Biochemist: The target is the terminase small subunit, or possibly one domain of it: MYLIECANAYLAAVQLEQKEMDYQTAFAVMMVKKQLQSHVEFLQSEEMKLAEKYGEKDEKGNVKWTERGTFPYRDADAAAGYQKERRALGMTQVEDDFTVQHAPVPEKITPMQLEALEKFIVFGGEG

The starting design is a 64-residue minibinder: NKLRGLSKKQLKRYRKMARAAAKADGDSSFLILRLVFQMRKEGATSSEAAEIVNEYFEALEARQ

Predicted starting complex, target first:
């Protein structure tokens, strides 16, 4: 399994979280997030290192983060380098030792959410 | 503080950032993950994070 797949599953699980969830769904979402937490934390930490490596710096040596959470690249070579390393980071393989969860079909779920969660949650009955 | 929630102004700002992340070339998952982590540090509730991620996915689907 690739780190980018873990990120997409984590985001889909976050998207499913609501104030009022039935117990089965809440447990499934919690377990998916728990199982993926270290992977997405690693991904985030490594991506921040890439921003430090390739980002334009201010007078104090800090990356020039915009208000939108983006950063300017130093130059075109830095932009290309960042994109290449970010892709390689997302294609890092991790162990497929996740416990599959079961939850009822939610009122609304998109094809993108289903695809992102297909290895982690089985929705519905005997499918 | 983690369960205090975000102000309406902060949420409006994060919605704009989520929509911008969905339009970014090739780094959108990393951007939205960063936003989620930042929101949680600022005390966002799970519901608020879900809303922002949903904004991102809706914008991403509209691009296709």
């Amino acid at each position: 399994m690739y780190l980018i797949e873990c990120a997409n599953a984590y985001l889909a699980a976050v998207q499913l979280e609501q104030k009022e969830m039935d117990y089965q769904t809440a447990f499934a979402v919690m377990m998916v997030k728990k199982q993926l937490q270290s992977h997405v934390e690693f991904l985030q930490s490594e991506e921040m290192k890439l921003a430090e490596k390739y980002g334009e710096k201010d007078e104090k040596g800090n990356v020039k983060w915009t208000e939108r959470g983006t950063f300017p690249y130093r130059d075109a070579d830095a932009a290309a380098g960042y994109q290449k390393e970010r892709r390689a980071l997302g294609m890092t393989q991790v162990e497929d030792d996740f416990t599959v969860q079961h939850a009822p079909v939610p009122e609304k779920i998109t094809p993108m959410q289903l695809e992102a969660l297909e290895k982690f949650i089985v929705f519905g009955g005997e499918g | 503080n983690k369960l205090r929630g975000l102000s309406k102004k902060q949420l409006k700002r994060y919605r704009k950032m989520a929509r911008a992340a969905a339009k970014a070339d090739g780094d959108s998952s990393f951007l939205i993950l960063r936003l989620v982590f930042q929101m949680r540090k600022e005390g966002a509730t799970s519901s608020e994070a879900a809303e922002i991620v949903n904004e991102y996915f809706e914008a991403l689907e509209a691009r296709q």

Where do they meet?

Structural biologist: The binder's helix 2 lies against a helical surface that includes the target's Ile4, Tyr10, Leu11, Val40, Leu43, Gln44 and Glu47. Helix 3 runs past the target's Val14, Gln15 and Met112, while helix 1 reaches its Arg68. Every structure and outcome here comes from computer prediction rather than measurement.

Biochemist: Each round modifies the best design so far. What happens with R34E, E61D and Q64M together?

Structural biologist: The modelled interface deteriorates sharply, and the binder cannot be placed reliably. Its Arg34, in helix 2, starts with a salt bridge to the target's Glu47, a hydrogen bond to the Gly69 backbone, and contacts with Gln44 and Trp65. Binder Glu61 and Gln64 only graze the target. Repulsion from Glu47 is a plausible cause, but the substitutions are not separated.

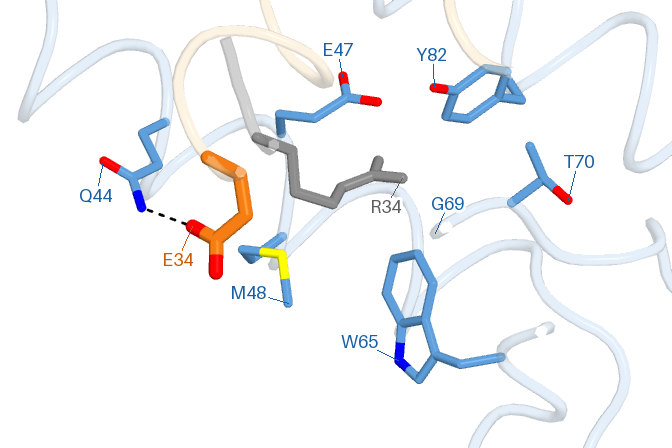
R34E near the target's Gln44, Glu47, Trp65 and Gly69, with the old side chain gray, the new one orange and target residues blue. In every panel, a dashed line is a polar contact in that particular model; some don't hold up in repeat predictions, and the text doesn't count them.

Biochemist: What about F30Q, in helix 2?

Structural biologist: The predicted effect is negative. The binder's Phe30 rests against the target's Ile4, Leu43, Glu47 and Arg86. Glutamine loses Ile4, and although binder Asp27 gains a backbone hydrogen bond to Arg86, this partly greasy patch seems to prefer a large nonpolar ring.

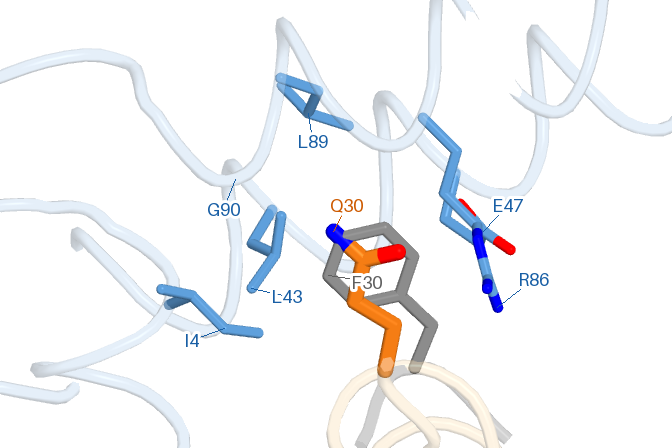
F30Q among the target's Ile4, Leu43, Glu47 and Arg86.

Biochemist: And A50Y, in helix 3?

Structural biologist: The modelled interface deteriorates greatly. Both alanine and tyrosine touch the target's Gln15, so the contacts don't explain it. Tyrosine may be too bulky for this spot.

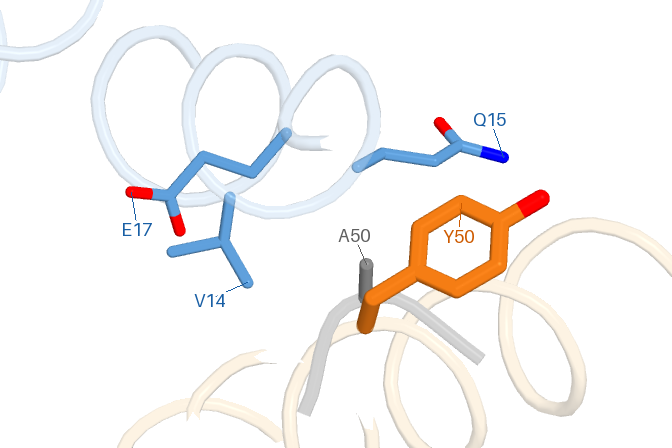
A50Y beside the target's Val14, Gln15 and Glu17.

Biochemist: Further along that helix, what does E61Q do?

Structural biologist: The predicted effect is neutral. Either side chain just brushes the target's Thr110 and Met112, so the charge appears to matter little.

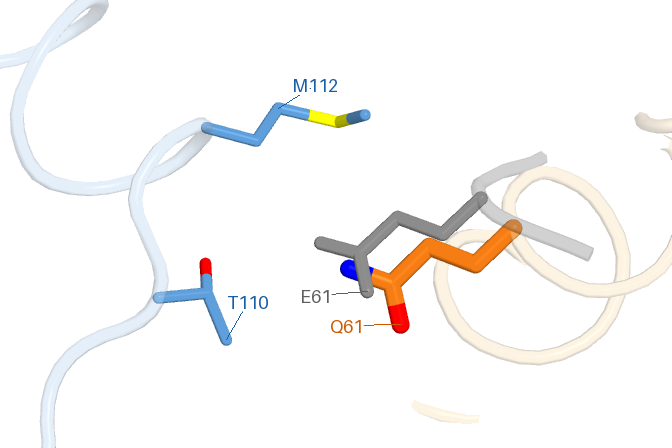
E61Q near the target's Thr110 and Met112.

Biochemist: How does L33E fare, in helix 2?

Structural biologist: Its predicted effect is strongly negative, leaving no trustworthy binding arrangement. The binder's Leu33 nestles against the target's Tyr10 and Val40. Burying a carboxylate there would strip away its water, probably with little compensation.

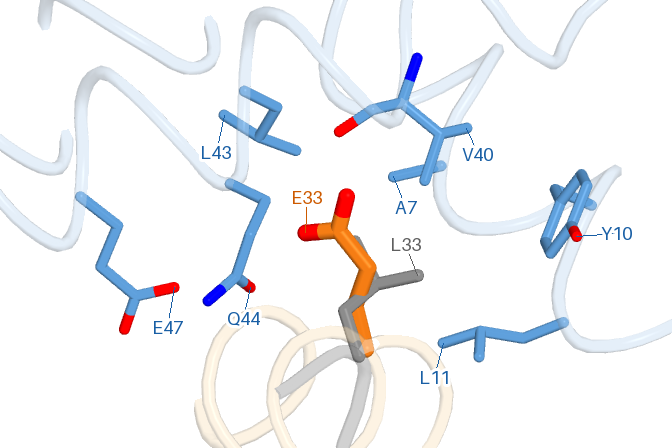
L33E facing the target's Tyr10, Leu11, Val40 and Leu43.

Biochemist: What comes of N54L, in helix 3?

Structural biologist: The modelled interface deteriorates. Leucine still touches the target's Gln15 but cannot make asparagine's hydrogen bond to it. Binder Phe57 also trades the target's Gln15 and Met112 for Gln113. The amide may help hold this helix in position.

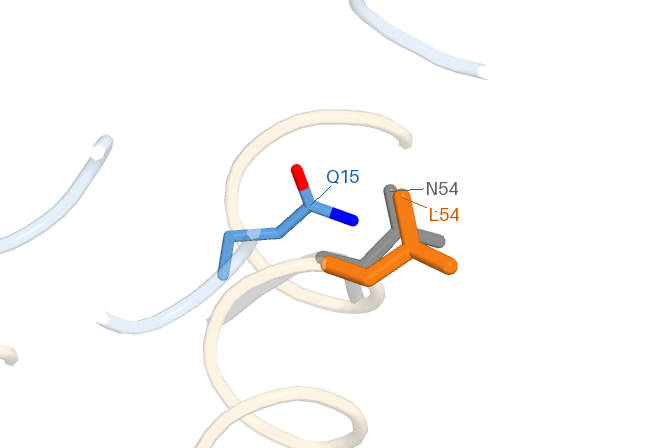
N54L next to the target's Gln15.

Biochemist: And F57Y, about a turn along?

Structural biologist: The modelled interface is essentially as good as before. Tyrosine keeps phenylalanine's contacts with the target's Gln15 and Met112 but loses Leu11. Either ring seems acceptable.

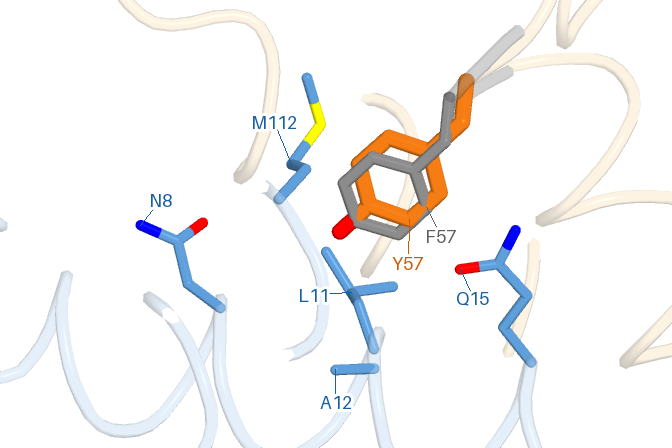
F57Y near the target's Leu11, Gln15 and Met112.

Biochemist: What does A49W do in the same helix?

Structural biologist: It has a negative predicted effect. Alanine scarcely reaches the target's Val14, and tryptophan only skims Val14 and Lys33. Binder Ala50 loses the target's Gln15, while binder Asn54 picks up Gln18. The large ring may displace the helix without finding a pocket.

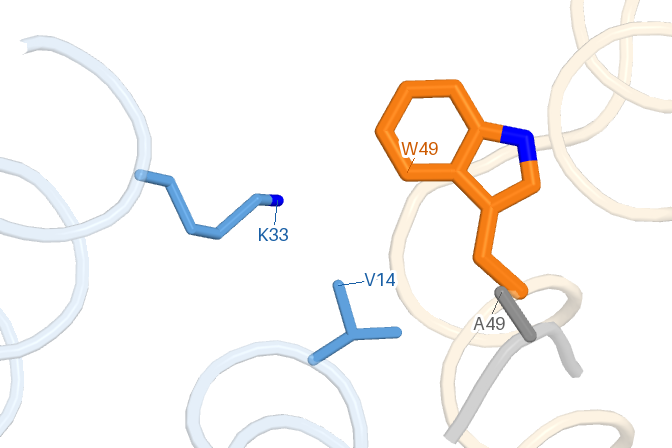
A49W near the target's Val14 and Lys33.

Biochemist: Suppose R13L, L33K and S47K come together?

Structural biologist: The modelled interface deteriorates severely, with no dependable placement of the binder. Its Arg13, in helix 1, and Ser47, in helix 3, have only glancing contacts beforehand, with the target's Glu67 and with Glu17 and Gln18, respectively. Lysine at 33 again puts a charge where leucine meets the target's Tyr10 and Val40. That is my suspect, though this round cannot isolate it.

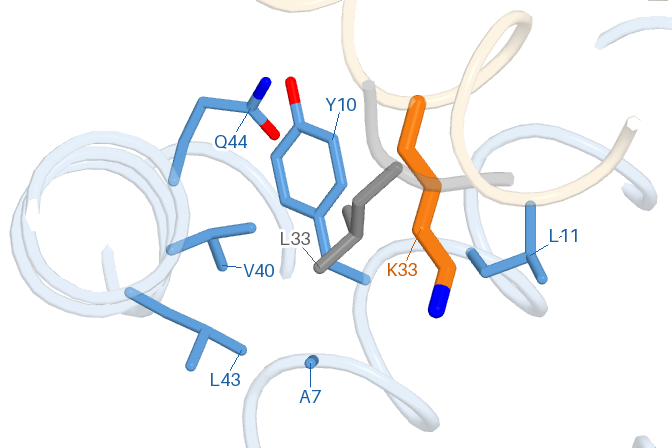
L33K facing the target's Tyr10, Leu11, Val40 and Leu43.

Biochemist: How about L31Y, F37M and E61D?

Structural biologist: Together their predicted effect is negative. In helix 2, Tyr31 makes fuller contact with the target's Thr70 than leucine does. But Met37 retains only Val40 from phenylalanine's contacts with the target's Tyr10, Val40, Glu41 and Gln44, and binder Asp61 has no lasting partner. Losing the broad ring could be responsible, though the other substitutions may contribute.

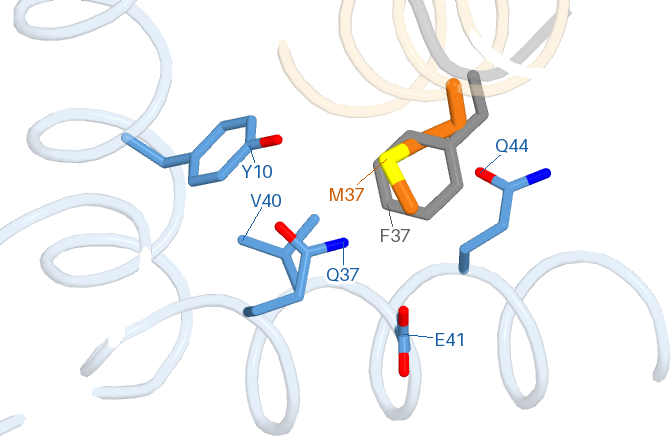
F37M among the target's Tyr10, Val40, Glu41 and Gln44.

Biochemist: What of D25S, in the loop before helix 2?

Structural biologist: The predicted effect is negligible. Aspartate and serine both sit at the fringe of the target's Gln83 and Arg86. Binder Asp27 gains a backbone hydrogen bond to Arg86, without evident benefit.

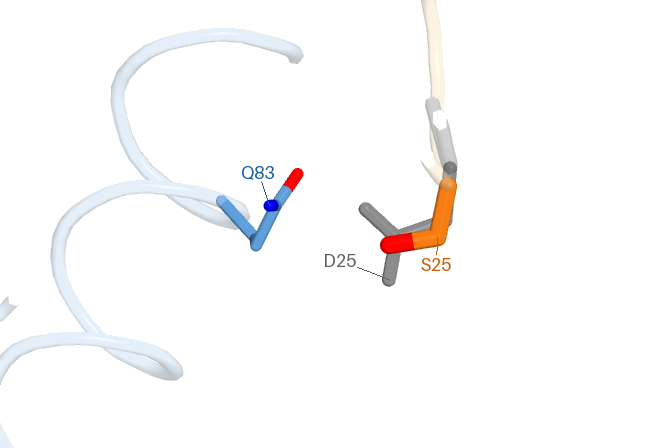
D25S near the target's Gln83.

Biochemist: And A50S, in helix 3?

Structural biologist: The modelled interface improves, making this the best design so far. Alanine merely touches the target's Gln15, whereas serine hydrogen-bonds to the backbone of Val14, Gln15 and Glu17, where a target helix ends. A small hydroxyl can apparently reach exposed backbone groups without the crowding tyrosine may cause.

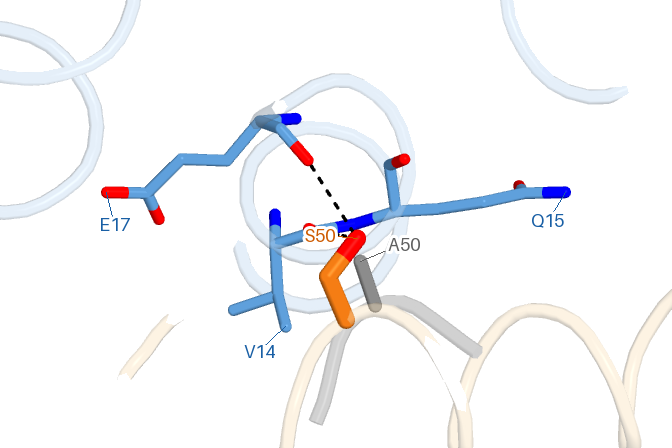
A50S beside the target's Val14, Gln15 and Glu17.

Biochemist: With Ser50 carried forward, what does E61A do?

Structural biologist: Its predicted effect is about nil. Glutamate's faint contacts with the target's Thr110 and Met112 disappear, again suggesting that this side chain contributes little.

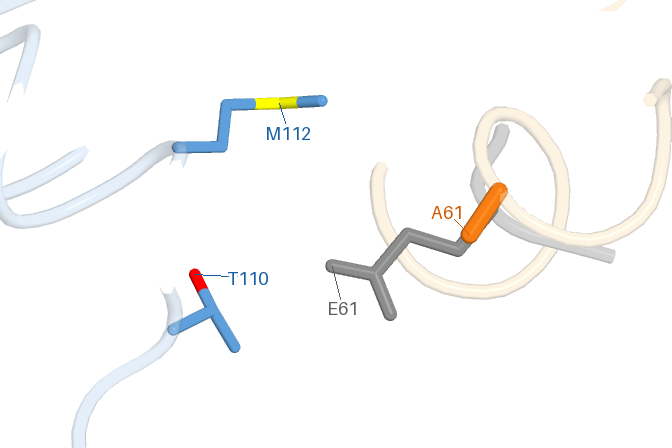
E61A near the target's Thr110 and Met112.

Biochemist: What about F37Q, in helix 2?

Structural biologist: Here the modelled interface deteriorates. Glutamine hydrogen-bonds to the target's Tyr10 and Gln37 and keeps Val40 and Gln44, but loses Glu41. Binder Leu33 gains the target's Leu11, while binder Arg34 loses Met48. New hydrogen bonds seem a poor exchange for an aromatic face, consistent with the round containing methionine here.

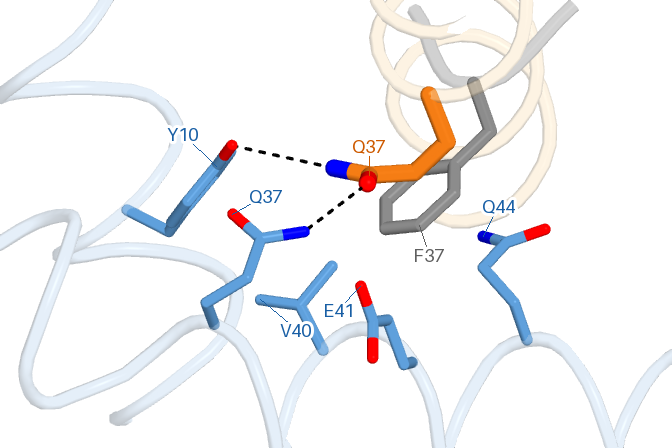
F37Q among the target's Tyr10, Gln37, Val40, Glu41 and Gln44.

Biochemist: And I32M, in that same helix?

Structural biologist: The predicted effect is positive, so Met32 joins Ser50 in the best design so far. Both side chains lean on the target's Leu11, but the neighbors shift. Binder Phe30, Leu31 and Phe37 gain the target's Gly90, Gly69 and Tyr10, respectively, while binder Arg34 loses Met48. Flexible, unbranched methionine may let the helix settle better.

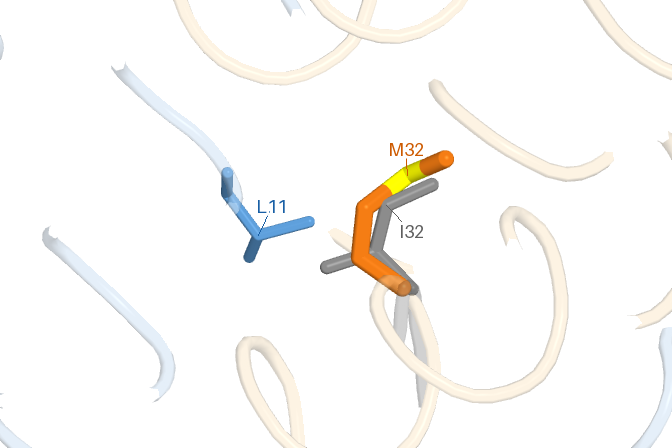
I32M against the target's Leu11.

Biochemist: What happens with G26E, S29A and L31D?

Structural biologist: The modelled interface improves, and all three enter the best design so far. In the binder's loop, Glu26 keeps glycine's backbone hydrogen bond to the target's Arg86 and adds a salt bridge to Arg87. In helix 2, Ala29 exchanges serine's hydrogen bond to the target's Asn8 for contact with Ile4. Asp31 gives up the target's Gly69 and pairs with Arg86, despite lying near the like-charged Glu47.

Binder Asp27 moves its salt bridge from Arg86 to Arg87 and gains a backbone hydrogen bond to Arg86, while binder Phe37 loses Tyr10. Matching acids to these arginines plausibly helps, but no single substitution can take the credit.

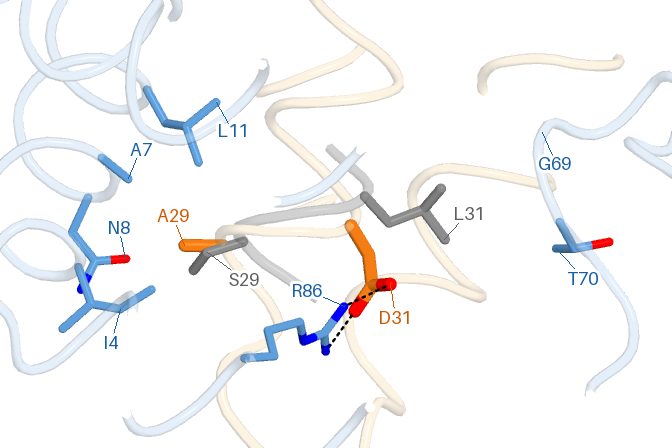
S29A and L31D near the target's Ile4, Asn8, Gly69 and Arg86.

Biochemist: And R63K, in helix 3?

Structural biologist: The modelled interface holds level, and Arg63 stays. Neither side chain has a persistent contact with the target.

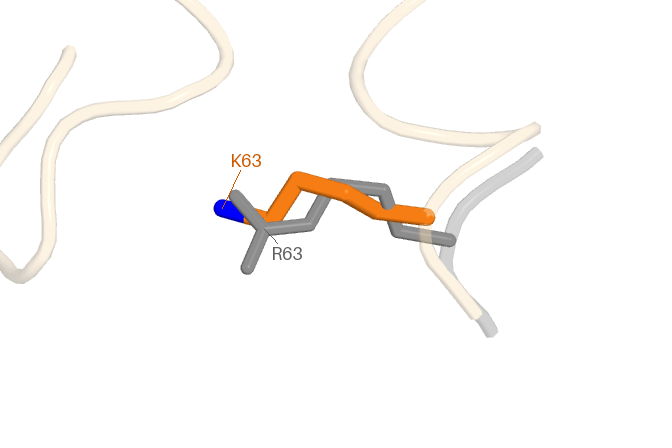
R63K, with no target residue close enough to be drawn.

Biochemist: Which design is best overall?

Structural biologist: The one carrying G26E, S29A, L31D, I32M and A50S. Its modelled interface is greatly improved over the start and is predicted with confidence: NKLRGLSKKQLKRYRKMARAAAKADEDSAFDMLRLVFQMRKEGATSSEASEIVNEYFEALEARQ

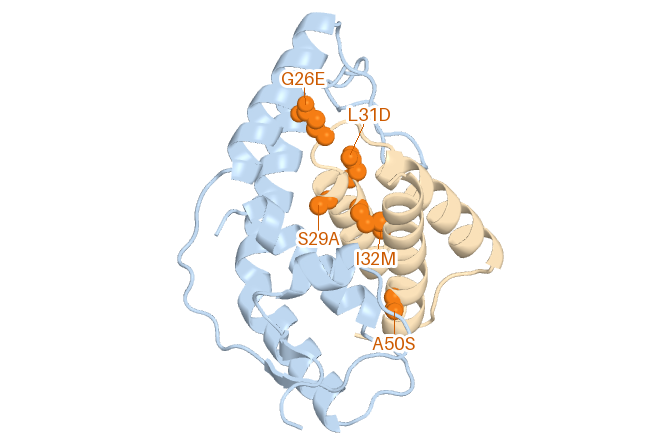
The whole final complex, with the target pale blue, the binder pale orange and side chains that differ from the start as orange spheres.

Biochemist: So what does this target want from a binder?

Structural biologist: The predictions favor a nonpolar core on helix 2: Phe30 against the target's Ile4 and Leu43, Met32 against Leu11, Leu33 against Tyr10 and Val40, and Phe37 across Val40, Glu41 and Gln44. Around it, they favor binder Arg34 opposite the target's Glu47, and acids at 26, 27 and 31 facing the target's Arg86 and Arg87, with alanine at 29. The evidence for those surrounding positions comes only from contacts and combined substitutions.

On helix 3, they favor a small hydroxyl at 50 for the target's backbone, an amide at 54 for its Gln15, and an aromatic ring at 57. Binder positions 25, 61 and 63 look tolerant. The predictions argue against charge at 33, glutamine in place of the rings at 30 and 37, leucine at 54, bulky rings at 49 or 50, and probably an acid at 34.